Interviewer: The target is a bacterial DUF3303 domain-containing protein: MPRFLIEVPHENNKQACNQAIQAFKKTGSHFLANADWGCLDGIHKAWIIIELENKEAALLLIPPWYRKKAEVITLQKLALDKPDEAFKQHKV

The starting design is a 90-residue minibinder: NHKFIMRVIKSIYDKLESAGKRANKVRSAKTLKSIKSTAIGNGRKTYNKYKHLMSPAAKKEAIEIILMFEALLDVTIQTAEEAEAAAANN

Computed backbone of the complex, before any changes:
Amino acid sequence: MPRFLIEVPHENNKQACNQAIQAFKKTGSHFLANADWGCLDGIHKAWIIIELENKEAALLLIPPWYRKKAEVITLQKLALDKPDEAFKQHKV
Amino acid sequence: NHKFIMRVIKSIYDKLESAGKRANKVRSAKTLKSIKSTAIGNGRKTYNKYKHLMSPAAKKEAIEIILMFEALLDVTIQTAEEAEAAAANN
Repeated sequence: MPRFLIEVPHENNKQACNQAIQAFKKTGSHFLANADWGCLDGIHKAWIIIELENKEAALLLIPPWYRKKAEVITLQKLALDKPDEAFKQHKV
Repeated sequence: NHKFIMRVIKSIYDKLESAGKRANKVRSAKTLKSIKSTAIGNGRKTYNKYKHLMSPAAKKEAIEIILMFEALLDVTIQTAEEAEAAAANN
């Protein structure tokens, strides 16, 4: 099953951060309770890594207001001792 | 008709979004509570009017939209209440 990084930005202010936290809590998605937040470093984003069937499933986890600005990134592990395999996507 | 229900859900979203944007320009907690009551009430009325035509997935999406915007408005209200309390203590 594919892995995705879900990145959800919010505006750089206390109200926007609280709004994102409450939206994550109130939509009932248990997965979003495990999001990691970058606020201690001044990076106003939440991140979730999860295995899901497809990108559409990942988008549906995101509260509706945040979907337009969120990013869903397909993740893969690279075999660093076999770099030719890792570069396949770059040589297109 | 799935296309009609998608338009209903979009209408709920767009009206709640508009209320949220308007609320961000308001500093009075009393006014914000009125905005919340009207916007959430209207969203729930629209949902109730059409829910008998919705699949379980469509119902879930509409409810999540309403709950999400309610949470956003509650934070806006709390922020305004904190600012009013701070001003009263100067």

How does it sit on the target?

Designer: Mostly through helix 3. The binder's A71, L72, V75 and T76 lie along the target helix that runs through N18, Q19, Q22 and K26. Its I65, M68 and F69, with Y13 and E17 from helix 1, gather around the target's P64 and W65. Every structure and outcome here is computed, and none is measured.

Interviewer: The binder's A71 rests against the target's Q22 and K26. After A71->L, how well does it bind?

Designer: Probably less well than the baseline, meaning the best design so far. The mutant has no reliable pose, so I can only infer that leucine is too bulky this close to the target helix.

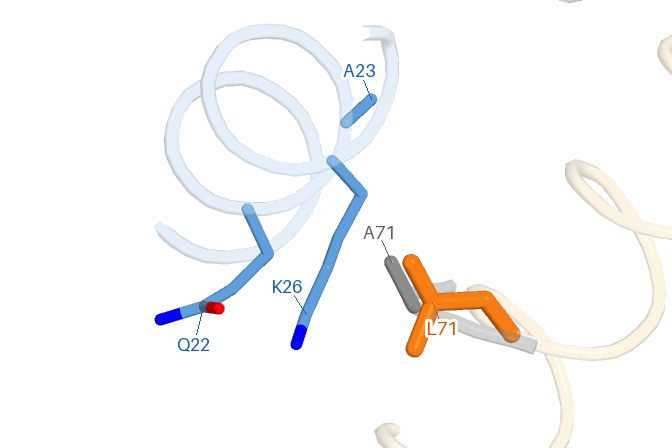
A71->L beside the target's Q22, A23 and K26, with the old side chain gray, the new one orange and target residues blue. Each close-up shows one of several predicted models, with close polar atoms joined by dashes; a bond that most other predictions lack is treated as absent in the text.

Interviewer: K21, in binder helix 1, makes no lasting contact with the target. Does K21->L make a better or a worse binder?

Designer: A worse one, by prediction, with its placement uncertain. The contacts don't explain why.

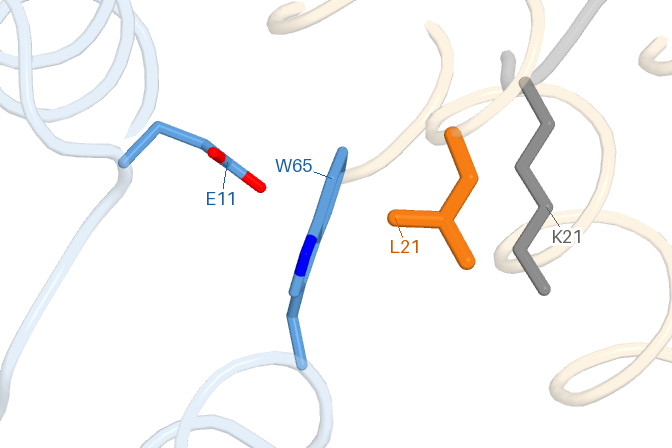
K21->L with the target's E11 and W65.

Interviewer: Nearby, E17 leans on the target's W65. Does the E17->L mutant hold on more tightly?

Designer: Seemingly not; its predicted grip loosens, and no clear pose emerges. Leucine can suit a tryptophan, but perhaps this spot is exposed enough to prefer a polar tip.

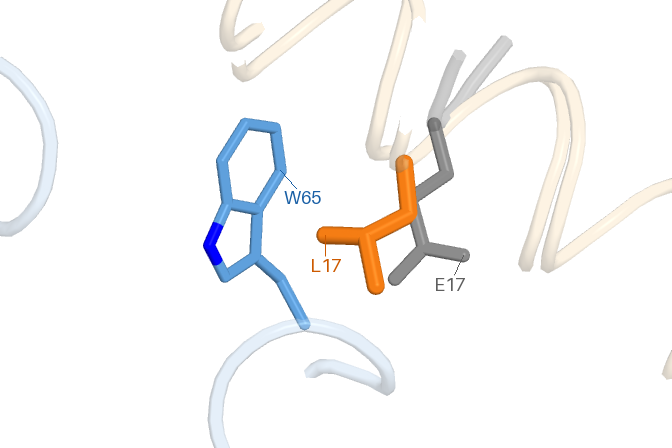
E17->L beside the target's W65.

Interviewer: N48, in binder helix 2, has no regular contact, while E64 in helix 3 grazes the target's T27. Describe how N48->R with E64->A binds compared with the baseline.

Designer: It is predicted to bind more tightly, and becomes the baseline. R48 stays out of steady contact, and A64 brushes the target's T27 and P64. Removing a charge beside proline may help, but the two mutations' effects can't be separated.

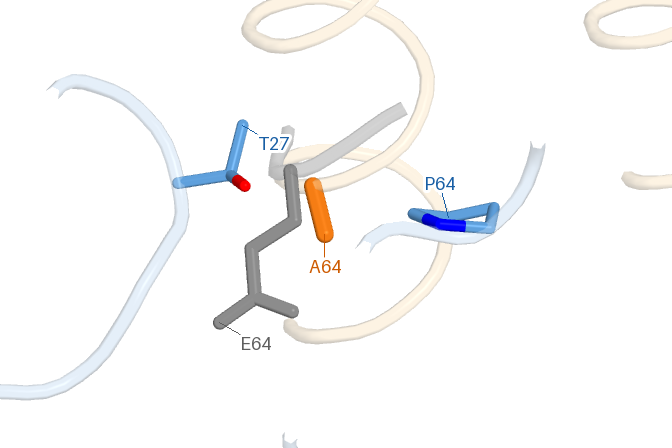
E64->A with the target's T27 and P64.

Interviewer: In this baseline, T79 on helix 3 meets the target's Q15. Where does T79->W stand?

Designer: Far behind in predicted binding, without a trustworthy pose. The large indole may not fit where a small polar side chain does.

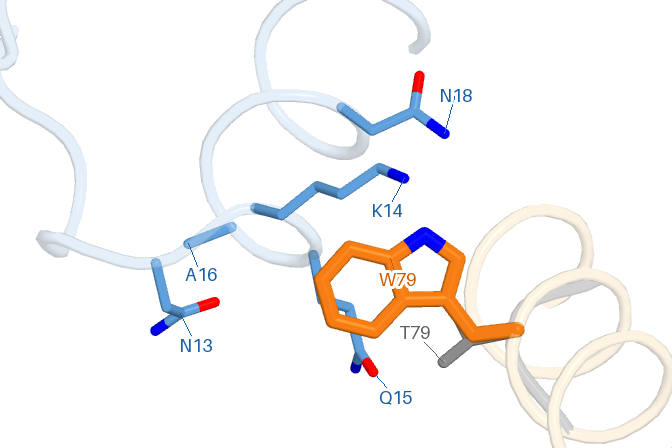
T79->W, laid onto the earlier design's pose, near the target's K14, Q15 and N18.

Interviewer: The binder's M68 touches the target's T27 and the stretch from P63 to Y66. Would binding be better or worse after M68->G?

Designer: Much worse, the prediction suggests, and the binder has no settled position. Glycine removes the side chain making those contacts and probably destabilizes helix 3 too.

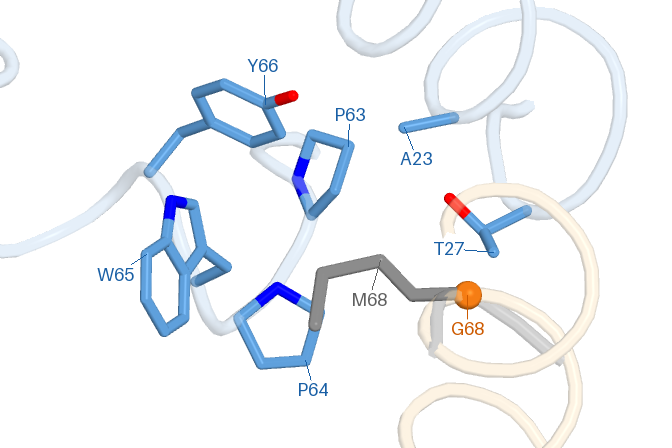
M68->G, overlaid on the earlier pose, with the target's T27 and P63 to Y66.

Interviewer: A71 sits against the target's Q22 and K26. Its neighbor L72 contacts the target's Q19 and W65, with a backbone hydrogen bond to that glutamine. After A71->S and L72->D, how well does it bind?

Designer: Probably far less well, with no dependable pose. Burying aspartate in place of leucine is a plausible cause, though the serine may contribute.

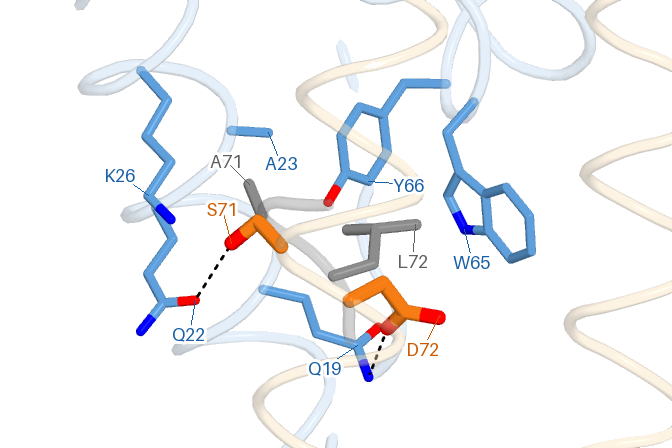
L72->D and A71->S among the target's Q19, Q22, K26 and W65.

Interviewer: Back to M68, which spans the target's T27 and P63 to Y66. Is M68->T a better or a worse binder?

Designer: A better one in the predictions, so it is the new baseline. T68 keeps only the contact with the target's P63, while the binder's A64 now settles against the target's P64, and L72 reaches the target's Y66. A compact side chain may let its neighbors seat more closely.

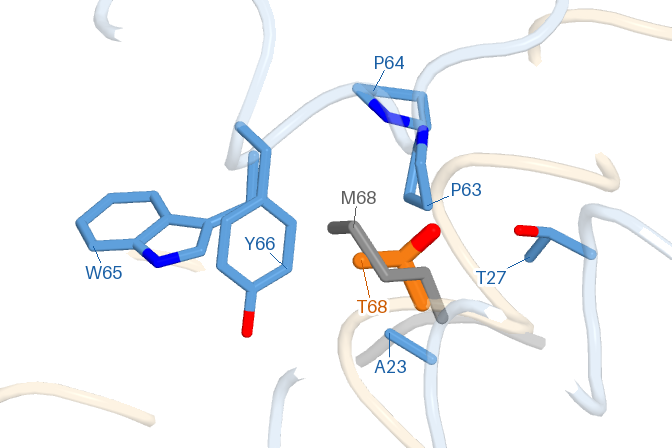
M68->T with the target's T27 and P63 to Y66.

Interviewer: The binder's Y13 covers the target's P64 and W65, and E70 in helix 3 forms a salt bridge with the target's K26. Does Y13->A with E70->F hold on more tightly?

Designer: Seemingly not; the computed grip loosens sharply, leaving the pose in doubt. An aromatic contact and a charge pair are both removed, and either loss could matter.

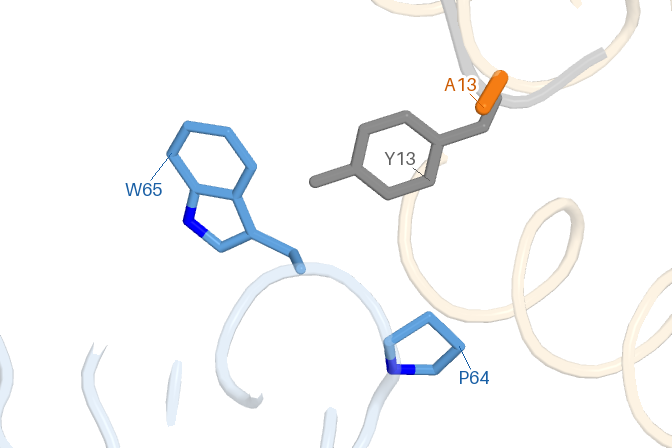
Y13->A, placed on the earlier pose, beside the target's P64 and W65.

Interviewer: K36 in binder helix 2 has no steady partner on the target, and L67 in helix 3 just skims the target's K26 and T27. How does K36->H with L67->D compare with the baseline?

Designer: It is expected to bind more weakly. H36 makes no steady contact, while D67 lies against the target's K26 without a salt bridge. Aspartate is a poor helix former, which might outweigh that contact, but this pair doesn't isolate it.

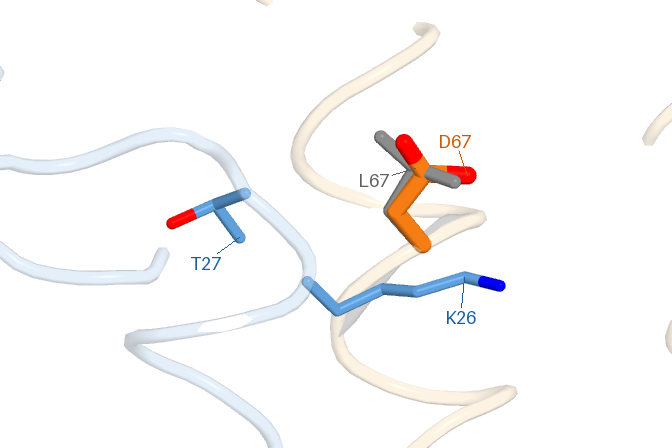
L67->D next to the target's K26 and T27.

Interviewer: With L67 grazing the target's K26 and T27, and T68 on the target's P63, where does L67->E with T68->V stand?

Designer: Far behind the baseline, as modelled, and it can't be placed with confidence. Valine is shaped much like threonine, so the hydroxyl may matter, or the new charge at 67 may be costly.

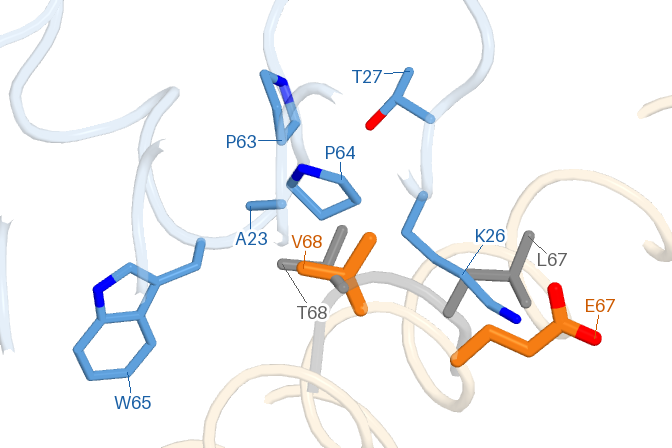
T68->V and L67->E near the target's K26, T27 and P63.

Interviewer: The binder's A64 rests on the target's P64. Would it bind better or worse after A64->L?

Designer: Worse, according to the prediction, although L64 touches both T27 and P64 of the target. Its bulk may hold helix 3 slightly away, so an added contact need not be a gain.

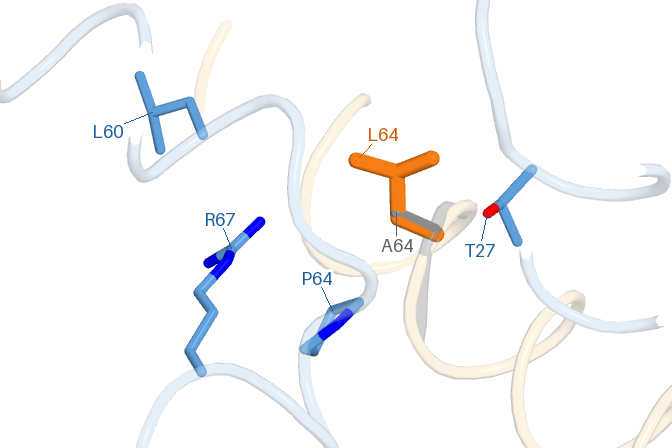
A64->L with the target's T27, L60, P64 and R67.

Interviewer: Take T68 again, against the target's P63. After T68->N, how well does the binder bind?

Designer: Probably much less well, and no firm pose appears. Polarity alone seems insufficient; threonine's compact, branched shape with its methyl group may be part of the fit.

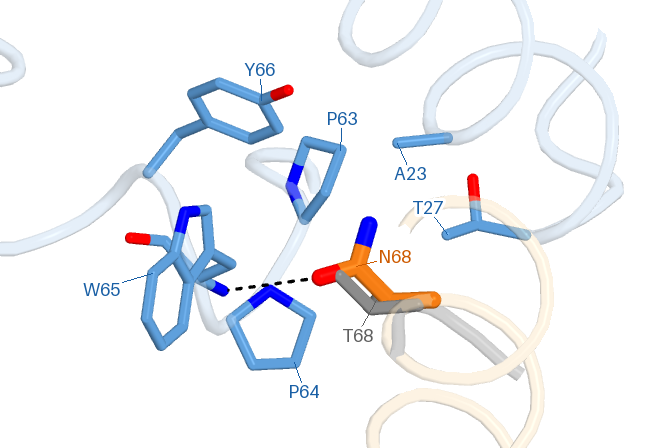
T68->N with the target's T27 and P63 to Y66.

Interviewer: V75 on helix 3 nestles among the target's N18, Q19 and Q22. Does V75->S give a better or a worse binder?

Designer: A far worse one is predicted, with an unresolved pose. Those target residues have polar ends, but valine probably fills the space between their carbon stems in a way serine can't.

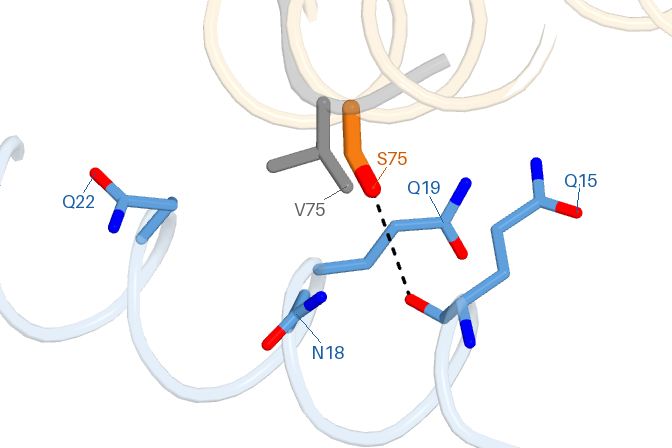
V75->S among the target's Q15, N18, Q19 and Q22.

Interviewer: E61, also on helix 3, makes a salt bridge with the target's R67. Does E61->D hold on more tightly?

Designer: Seemingly not; its modelled grip is far looser and its position uncertain. The charge is unchanged, so aspartate may simply be one carbon too short to reach the arginine.

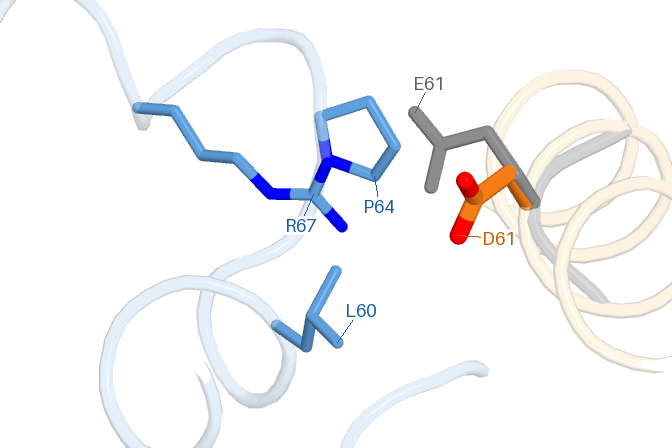
E61->D, laid onto the earlier pose, with the target's L60, P64 and R67.

Interviewer: Y13 lies on the target's P64 and W65, and T68 on its P63. Describe how Y13->M with T68->Y binds.

Designer: Far more weakly than the baseline, by prediction, and the pose shifts. M13 keeps the same partners, while Y68 meets the target's A23, F24 and W65. The binder's E61, I65 and L72 gain contacts, but E17, A64 and A71 lose the target's W65, P64 and Q22, respectively. The large ring may lever the binder out of position, though the methionine could share the blame.

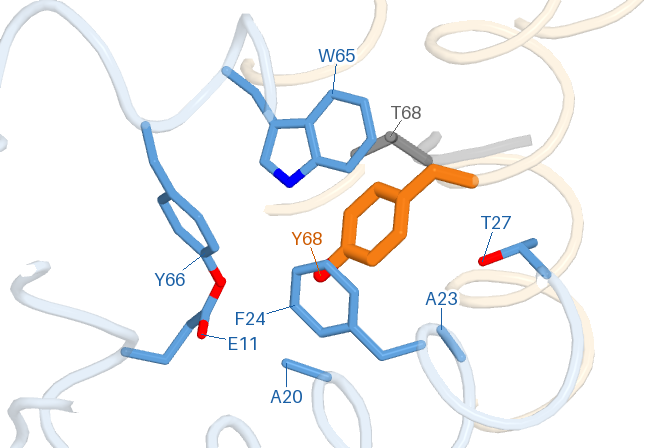
T68->Y with the target's A23, F24, T27 and W65.

Interviewer: L67 still only brushes the target's K26 and T27. Where does L67->D stand on its own?

Designer: Behind the baseline in computed binding. D67 again lies against the target's K26, so this mutation is unfavorable even without K36->H. Leucine may support the helix better.

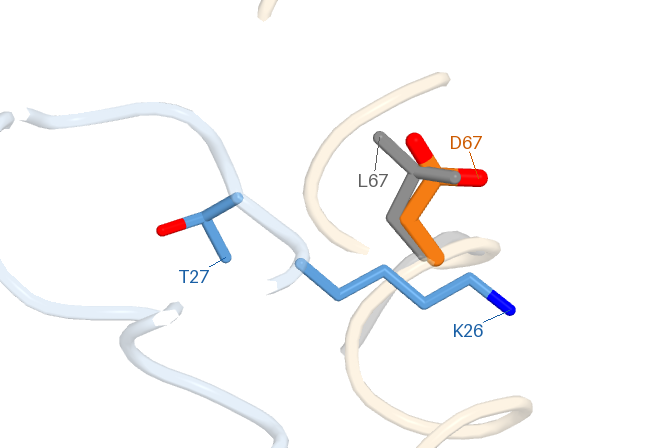
L67->D beside the target's K26 and T27.

Interviewer: Y13 contacts the target's P64 and W65, and L67 lightly touches its K26 and T27. Would binding be better or worse after Y13->I with L67->H?

Designer: Much worse is the expectation, with no convincing pose. Isoleucine may be a poor substitute for a flat ring against proline. Still, each replacement of Y13 comes with another mutation, so its own share is unclear.

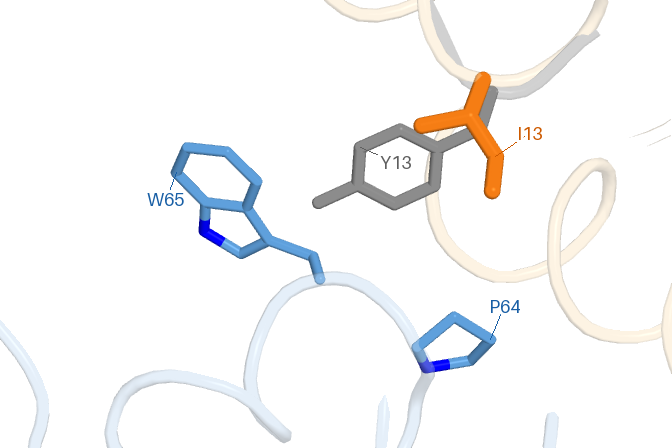
Y13->I, overlaid on the earlier pose, near the target's P64 and W65.

Interviewer: G20, in binder helix 1, makes no consistent contact. After G20->Y, how well does the binder bind?

Designer: Probably better than before, and this mutant becomes the baseline. Y20 hydrogen bonds to the target's Q19 and lies against its W65. The tyrosine seems to fill unused space and link the two target patches, and replacing glycine may also steady the helix.

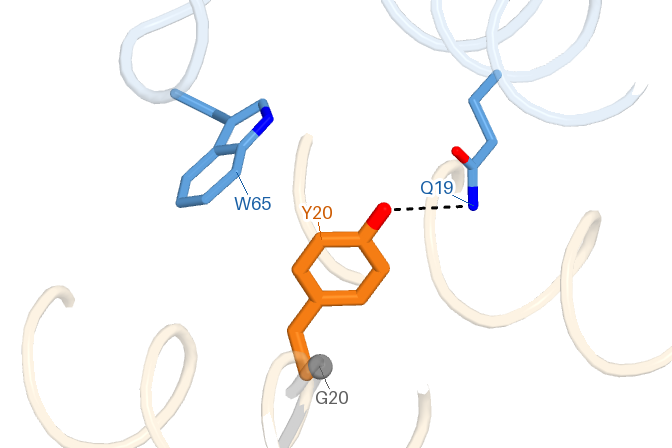
G20->Y with the target's Q19 and W65.

Interviewer: Which design comes out best overall?

Designer: The one carrying G20->Y, N48->R, E64->A and M68->T: NHKFIMRVIKSIYDKLESAYKRANKVRSAKTLKSIKSTAIGNGRKTYRKYKHLMSPAAKKEAIAIILTFEALLDVTIQTAEEAEAAAANN

It is predicted to bind far better than the starting design, and its interface is modelled with confidence.

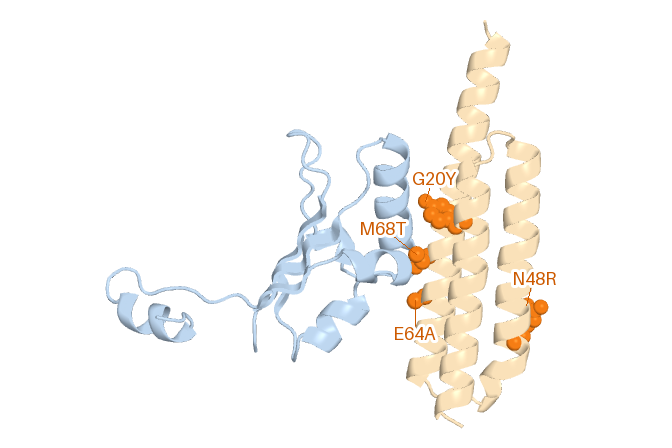
The whole final complex, with the target pale blue, the binder pale orange and the side chains that differ from the start as orange spheres.

Interviewer: So what does this target want from a binder?

Designer: The predictions favor a close, largely nonpolar cover over the target's P63 to Y66. The binder supplies rings at Y13, Y20 and F69, and aliphatic side chains at I65 and L72, with glutamate preferred to leucine at 17. Alanine at 64 and threonine at 68 appear to let helix 3 sit snugly.

Along the target helix from Q15 to K26, they favor a small residue at binder position 71, valine at 75 and threonine at 79. Hydroxyl groups suit the glutamines there: the binder's Y20 and T76 hydrogen bond to the target's Q19, and T79 to its Q15.

Acidic side chains meet the target's positive charges. The binder's E61 pairs with the target's R67 and seems to need glutamate's full length, while E70 and D74 pair with the target's K26. Positions 65, 69, 74 and 76 are never mutated here, so their roles rest on modelled contacts alone.

The predictions argue against extra bulk at binder positions 64, 71 and 79, glycine or asparagine at 68, serine at 75, aspartate at 61 or 67, and leucine at 21. Less directly, the double mutants caution against giving up Y13, E70 or L72. What they favor is compact side chains where helix 3 runs close to the target, and a large one where there is room to reach its Q19 and W65.